Mutations in a minibinder against an Acidimicrobiales DUF2017 protein

The target was a DUF2017 family protein from an Acidimicrobiales bacterium.

Target sequence: MFGRRVRRHRSGNYTLRIDDQERLLLEHLIPQLRELLMATGPSGAVPEAARRLFPVAYVDEENLEAEYQSLMRDDLLRRRLEQLELLEETLTRDQVSEEELDAWIGAVNDLRLVLGTRLDVSEEDPPALDPTDPDSAPYAVYLYLGDLLGELVAARMD

Starting binder: SEELEKLKKEAGELVVKYVGQGDPEILEKAYEAMKKIIKKFKENGFIDEARKIFKIAAKYIFAGNPEMKKKAKELVKEELGEDN

Folding the sequences together gives this model.
Amino acid sequence: MFGRRVRRHRSGNYTLRIDDQERLLLEHLIPQLRELLMATGPSGAVPEAARRLFPVAYVDEENLEAEYQSLMRDDLLRRRLEQLELLEETLTRDQVSEEELDAWIGAVNDLRLVLGTRLDVSEEDPPALDPTDPDSAPYAVYLYLGDLLGELVAARMD
Amino acid sequence: SEELEKLKKEAGELVVKYVGQGDPEILEKAYEAMKKIIKKFKENGFIDEARKIFKIAAKYIFAGNPEMKKKAKELVKEELGEDN
Repeated sequence: MFGRRVRRHRSGNYTLRIDDQERLLLEHLIPQLRELLMATGPSGAVPEAARRLFPVAYVDEENLEAEYQSLMRDDLLRRRLEQLELLEETLTRDQVSEEELDAWIGAVNDLRLVLGTRLDVSEEDPPALDPTDPDSAPYAVYLYLGDLLGELVAARMD
Repeated sequence: SEELEKLKKEAGELVVKYVGQGDPEILEKAYEAMKKIIKKFKENGFIDEARKIFKIAAKYIFAGNPEMKKKAKELVKEELGEDN
């Protein structure tokens, strides 16, 4: 079932039901992503936690890959920072526009990819939660972000 | 309809699984999975719904790979037609 947190309103906007605990979690994560993105400069190395945000476009084509990165990296970085900023600005709202929802999708996914990199999990190699392991909490956050992303995407596709 | 909602859920799960992936091998898997789900929409007669859904899905899944994005957009056009 889609749409428990996120529903399309007849106005074309989207209703968000993000509770206080979810909001606080996102508020905690946003500065960490911003710091990571700000550390990724055009000439600097991509931090390990951000590697999934700057994927290889041309495997085994070194010259094409270098050209792609030189042309696209700055634009991708700017777009991700803009999306994150818009997520932060709208975090407490009960309704968002389609453009704002698109920013939620992008920024929540960026948070998920960074966390997935740090935890060494992905959709191809997902975490298995062990409720008896106190170290399972970060994996639960990863799965929560995937859940939220799924609801955002479902609402956007409605 | 219940079938349309099931297919929408399947499409959304595809997007969540593959969004933000840039690895061409992973994106080829996403492309093939997208083709399979498009076929299910077509078999149920949900052409207009699929067109809208997969234009959005392709935007998110292939955002980081221009060649694959173009290929995915052409697939949507070929399989589901253009907007009216």

All structures and binding changes here were computed, not measured, and reflect a model's assessment of each variant's interface.

1. M68Y, in the binder's fourth helix, made a better predicted binder than the starting design. Neither the methionine nor the tyrosine kept a steady contact with the target, so the contacts did not explain the gain. This mutant became the best design so far.

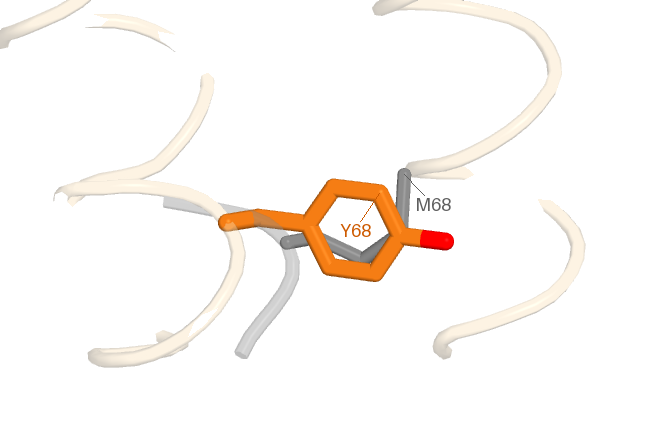
M68Y, with no target residue near enough to draw; close-ups show the old side chain in gray, the new in orange and target residues in blue. These views use one predicted model apiece and draw its polar contacts as dashes; the text counts only contacts that most of the models share.

2. E13A, in the first helix, left predicted affinity about the same. Neither residue engaged the target consistently, which suggested that the glutamate's charge mattered little to the interface. The mutation was not kept.

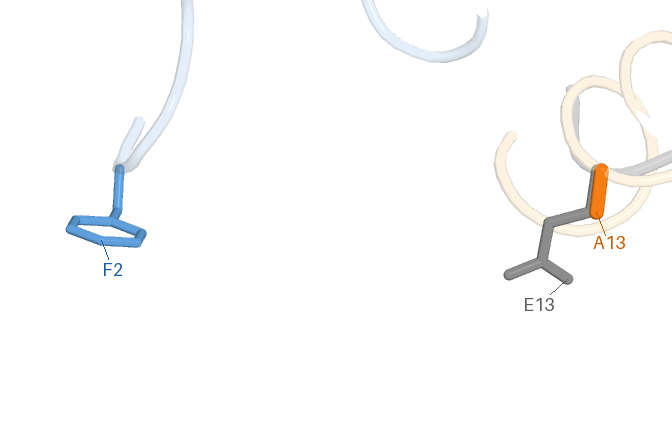
E13A with target F2.

3. With V16A, also in the first helix, the modelled interaction got much weaker. The valine had rested against target L149 and made a backbone hydrogen bond to target R112, whereas alanine only grazed R112, E123 and G150. New contacts from binder V19 and P66 did not compensate. Valine's branched side chain probably both filled this spot and positioned the backbone for its bond.

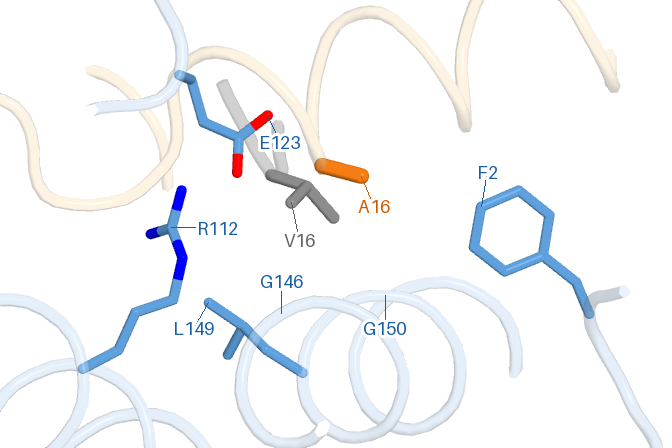
V16A among target R112, E123, L149 and G150.

4. G12W was strongly disfavored by the calculation. This first-helix glycine had only brushed target V153 and M157, while tryptophan lay against F2, G150, A154 and M157. More contact was no advantage here, perhaps because the lack of a side chain had let the helix sit close to the target.

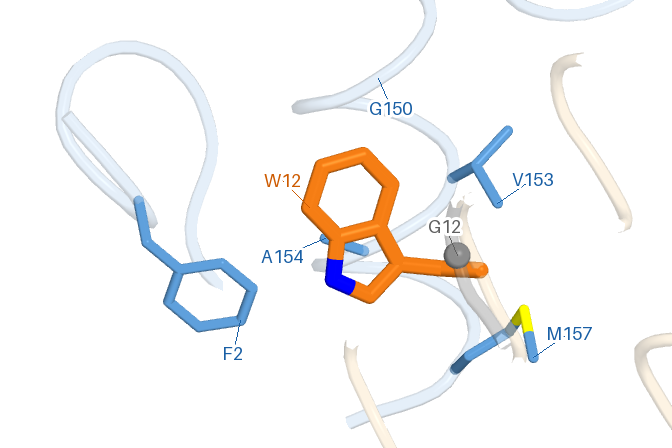
G12W beside target F2, G150, A154 and M157.

5. G12Q together with V16D made predicted affinity fall sharply. The glutamine touched target A154, and the aspartate gave up valine's contacts with target R112 and L149. The binder shifted, losing the salt bridge from its K8 to target D158, and its V19 backbone exchanged target N109 for R112. Crowding at position 12 or a charge near a nonpolar patch could each have been responsible.

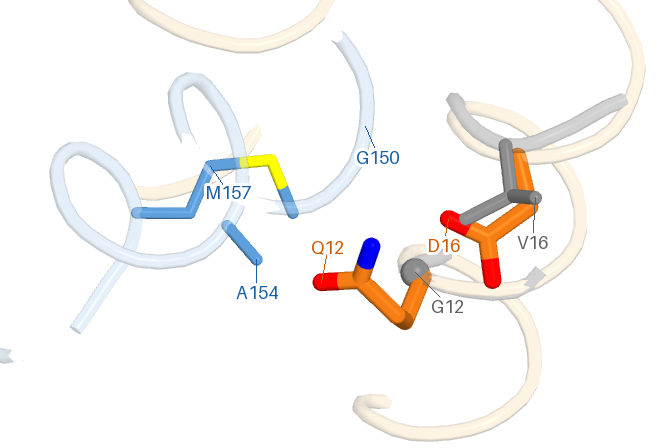
V16D and G12Q near target G150, A154 and M157, with the old binder laid onto the new pose.

6. P24L, in the second helix, gave an essentially unchanged modelled interaction. Proline and leucine both leaned on target V59, so either nonpolar side chain seemed adequate. The best design so far retained its proline.

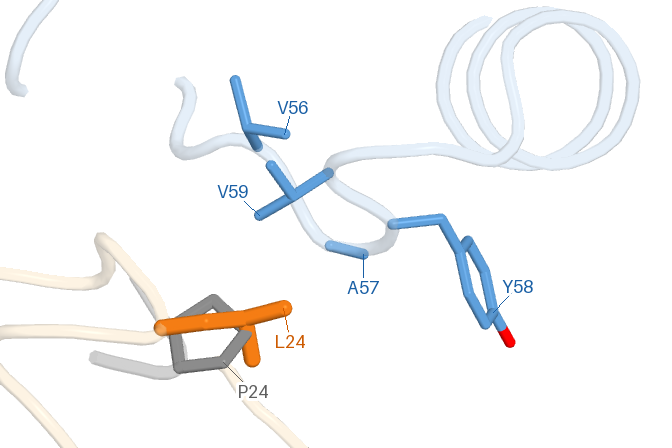
P24L beside target V56, A57, Y58 and V59.

7. The K9P mutant was a poorer predicted binder. The lysine had only glancing contact with target M1 and F2, and proline had none that lasted. Proline cannot donate the backbone hydrogen bond that a helix needs, so disturbance of the first helix was a likelier cause than those faint contacts.

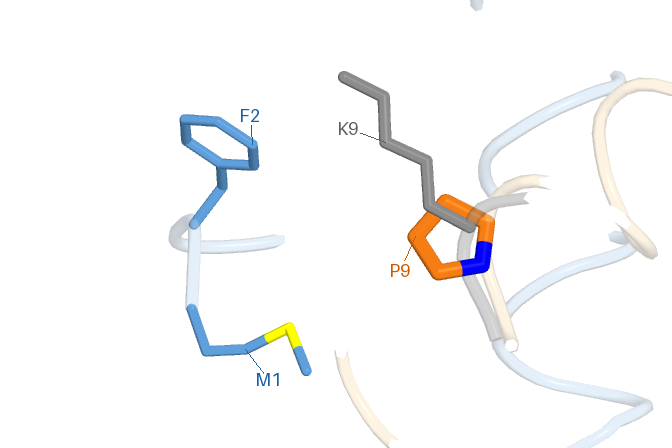
K9P near target M1 and F2.

8. Predicted affinity fell steeply when I53F and Y60F were combined in the third helix. Position 53 still touched target M157. Without tyrosine's hydroxyl, F60 stayed against target D102 and I105 but lost the hydrogen bond to D102, along with its contact with R156. That missing bond was a plausible cause, although the bulkier F53 might also have contributed.

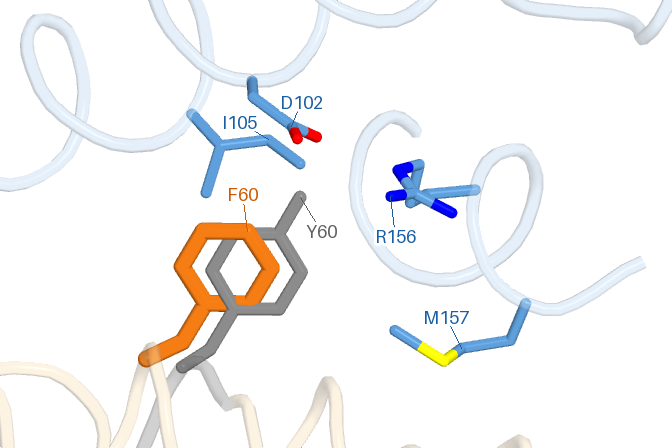
Y60F among target D102, I105, R156 and M157.

9. Pairing V15A with I53M made a much poorer predicted binder. The first-helix valine had spanned target V153 and M157, but alanine reached only M157, which M53 also touched. The binder moved, breaking its K8 salt bridge and the links from its V16 to target R112 and L149, while forming a few contacts elsewhere. The two original branched residues probably helped seat it, though their separate roles were unresolved.

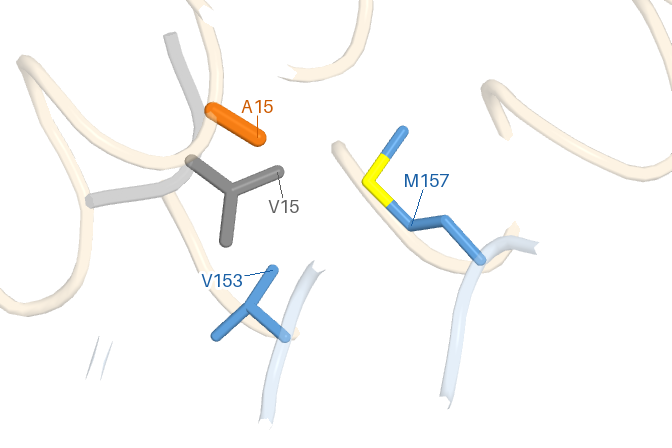
V15A against target V153 and M157.

10. I56Q, in the third helix, left the modelled interaction much weaker. Isoleucine had nestled against target R156 and M157. Glutamine hydrogen-bonded to R156 but let go of M157, and binder K59 no longer lay near the like-charged R156. Despite the new bond and the apparent relief of repulsion, this site seemed to need nonpolar contact with the methionine more.

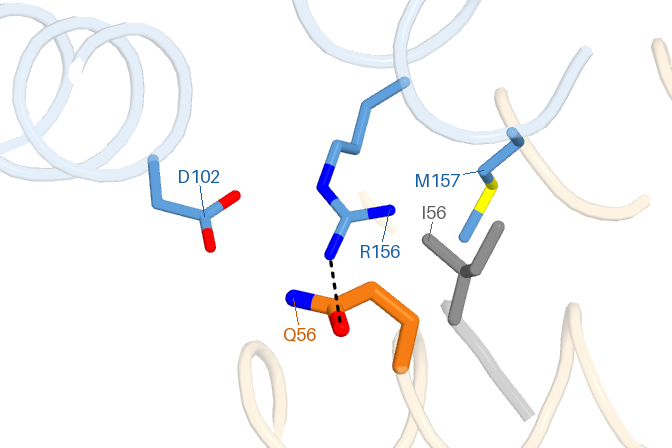
I56Q with target D102, R156 and M157.

11. The calculation was largely indifferent to K17N in the first helix. Lysine had skimmed target E123 and E124, and asparagine skimmed only E123. Opposite charges had been close without forming a steady salt bridge, which may explain why removing one mattered so little. The lysine stayed.

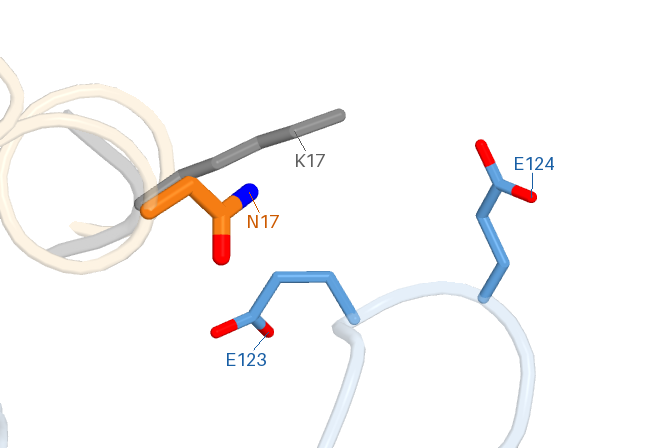
K17N near target E123 and E124.

12. V16L combined with the loop mutation D23L was heavily disfavored by the calculation. The model could not place this binder reliably, so no new contacts could be read. The mutations replaced the valine that met target R112 and L149 and an aspartate that hydrogen-bonded to the backbone of target V56. Leucine cannot make that side-chain bond, but either change might have unsettled the complex.

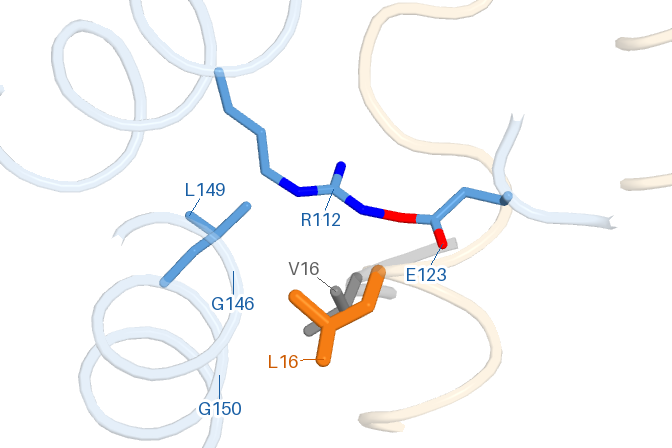
V16L with target R112, E123, L149 and G150.

13. For V16M with the loop mutation A63L, predicted affinity fell a long way. Methionine touched target L149 and G150, but the backbone bond to R112 was gone. L63 gained a backbone hydrogen bond to target R79, where alanine had no steady contact. The binder shifted, losing its K8 salt bridge and its P24 contact with target V59. A close fit for valine at position 16 would suit all the replacements tried, though only alanine was tested alone.

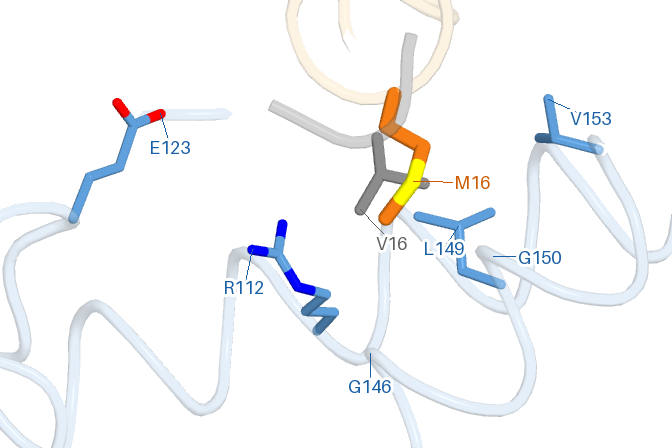
V16M among target R112, L149, G150 and V153.

14. Y18W in the first helix, together with Y60L, gave a poorer predicted binder. W18 lost tyrosine's faint contact with target E124. L60 still touched target I105 but neither hydrogen-bonded to D102 nor reached R156. Elsewhere, binder V16 gained target V153 and binder P24 lost target V59. The result again suggested a role for the Y60 hydroxyl, without isolating it.

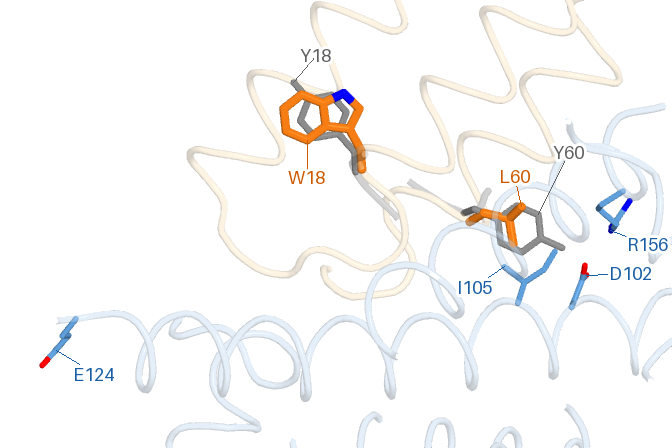
Y60L and Y18W with target D102, I105, E124 and R156.

15. With V19L, in the loop after the first helix, the modelled interaction got stronger. Leucine preserved valine's backbone hydrogen bond and contact with target N109, and also reached target L149. Binder Q21 and P24 picked up contacts with target L113 and V56, respectively. The longer side chain apparently filled spare nonpolar space without disturbing the backbone bond. This mutant, which also carried M68Y, became the best design so far.

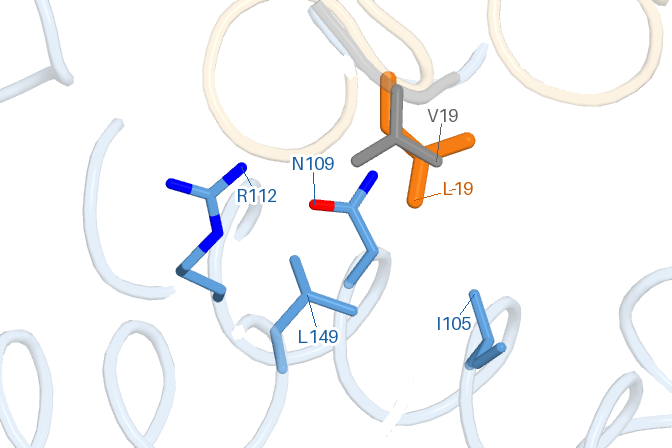
V19L among target I105, N109, R112 and L149.

16. G22M, in the same loop, made predicted affinity fall sharply. Glycine had lightly touched target P55 and V56, whereas methionine pressed against P55 and L76. The new contacts looked chemically suitable and did not explain the loss. The loop may have needed glycine's small size or its unusual backbone freedom.

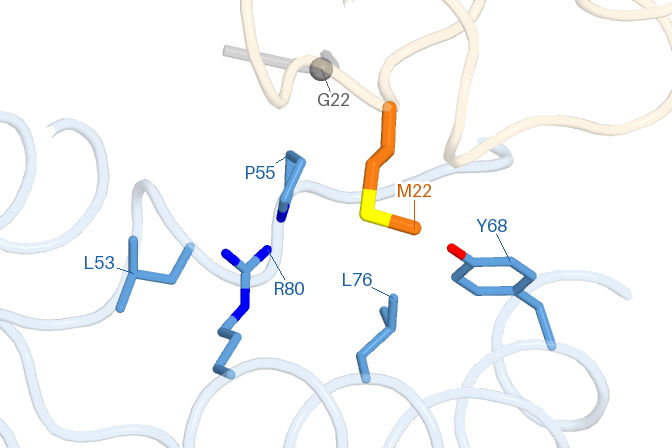
G22M near target P55, Y68, L76 and R80.

17. A63S with G64D, in the loop between the third and fourth helices, was favored by the calculation. Serine lost alanine's slight contact with target R79. Aspartate retained glycine's backbone hydrogen bond to target Y68, touched L76 and formed salt bridges with R79 and R80, while binder D23 settled against target V56. A negative charge facing two arginines was the likeliest explanation, though neither mutation was tested alone. Both were carried into the best design so far.

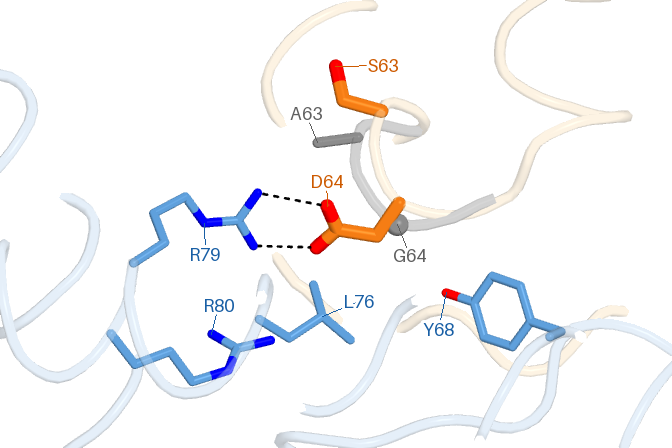
G64D and A63S with target Y68, L76, R79 and R80.

18. A11F, in the first helix, weakened the modelled interaction. Phenylalanine made fuller contact with target M157 than alanine had, but binder D23 and P24 both stopped resting against target V56. The larger ring may have nudged the binder, trading a local gain for a distant loss. The mutation was dropped.

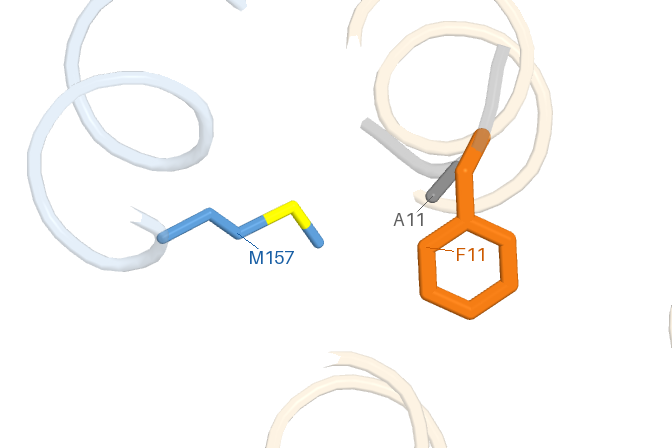
A11F beside target M157.

The best design overall carried M68Y, V19L, A63S and G64D. It was a much better predicted binder than the start, and its interface was modelled with confidence.

Final binder: SEELEKLKKEAGELVVKYLGQGDPEILEKAYEAMKKIIKKFKENGFIDEARKIFKIAAKYIFSDNPEYKKKAKELVKEELGEDN

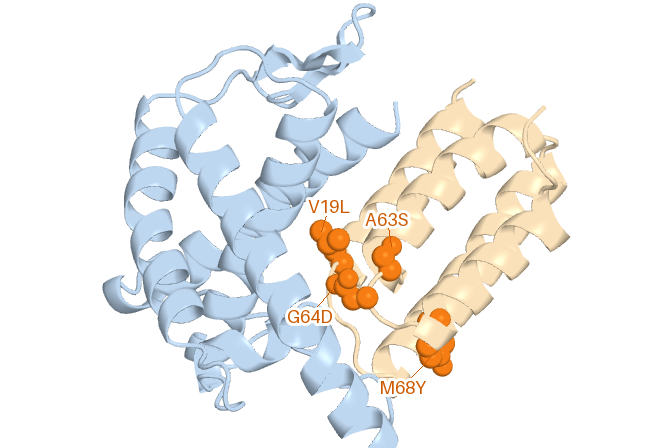
The final complex, with the target pale blue, the binder pale orange and the side chains that differ from the start as orange spheres.

Against this target, the predictions favored closely fitting nonpolar side chains over target L149, V153 and M157. Binder V16 and I56 had the most direct support, with V15 and I53 completing the patch and leucine at 19 extending it. Backbone hydrogen bonds from binder positions 16, 19 and 64 to target R112, N109 and Y68 accompanied this fit.

Around that patch, the favored designs matched polar partners: binder K8 with target D158, the hydroxyl of binder Y60 with target D102, binder D23 with the target V56 backbone, and an acidic residue at binder position 64 with target R79 and R80. Tyrosine at binder position 68 was also favored, for no evident reason, while positions 13, 17 and 24 tolerated the replacements tried.

The predictions argued against bulky residues at binder positions 11, 12 and 22, proline at 9, a polar residue at 56 and replacing the valine at 16. Added contacts tended to be favored when the existing ones survived alongside them.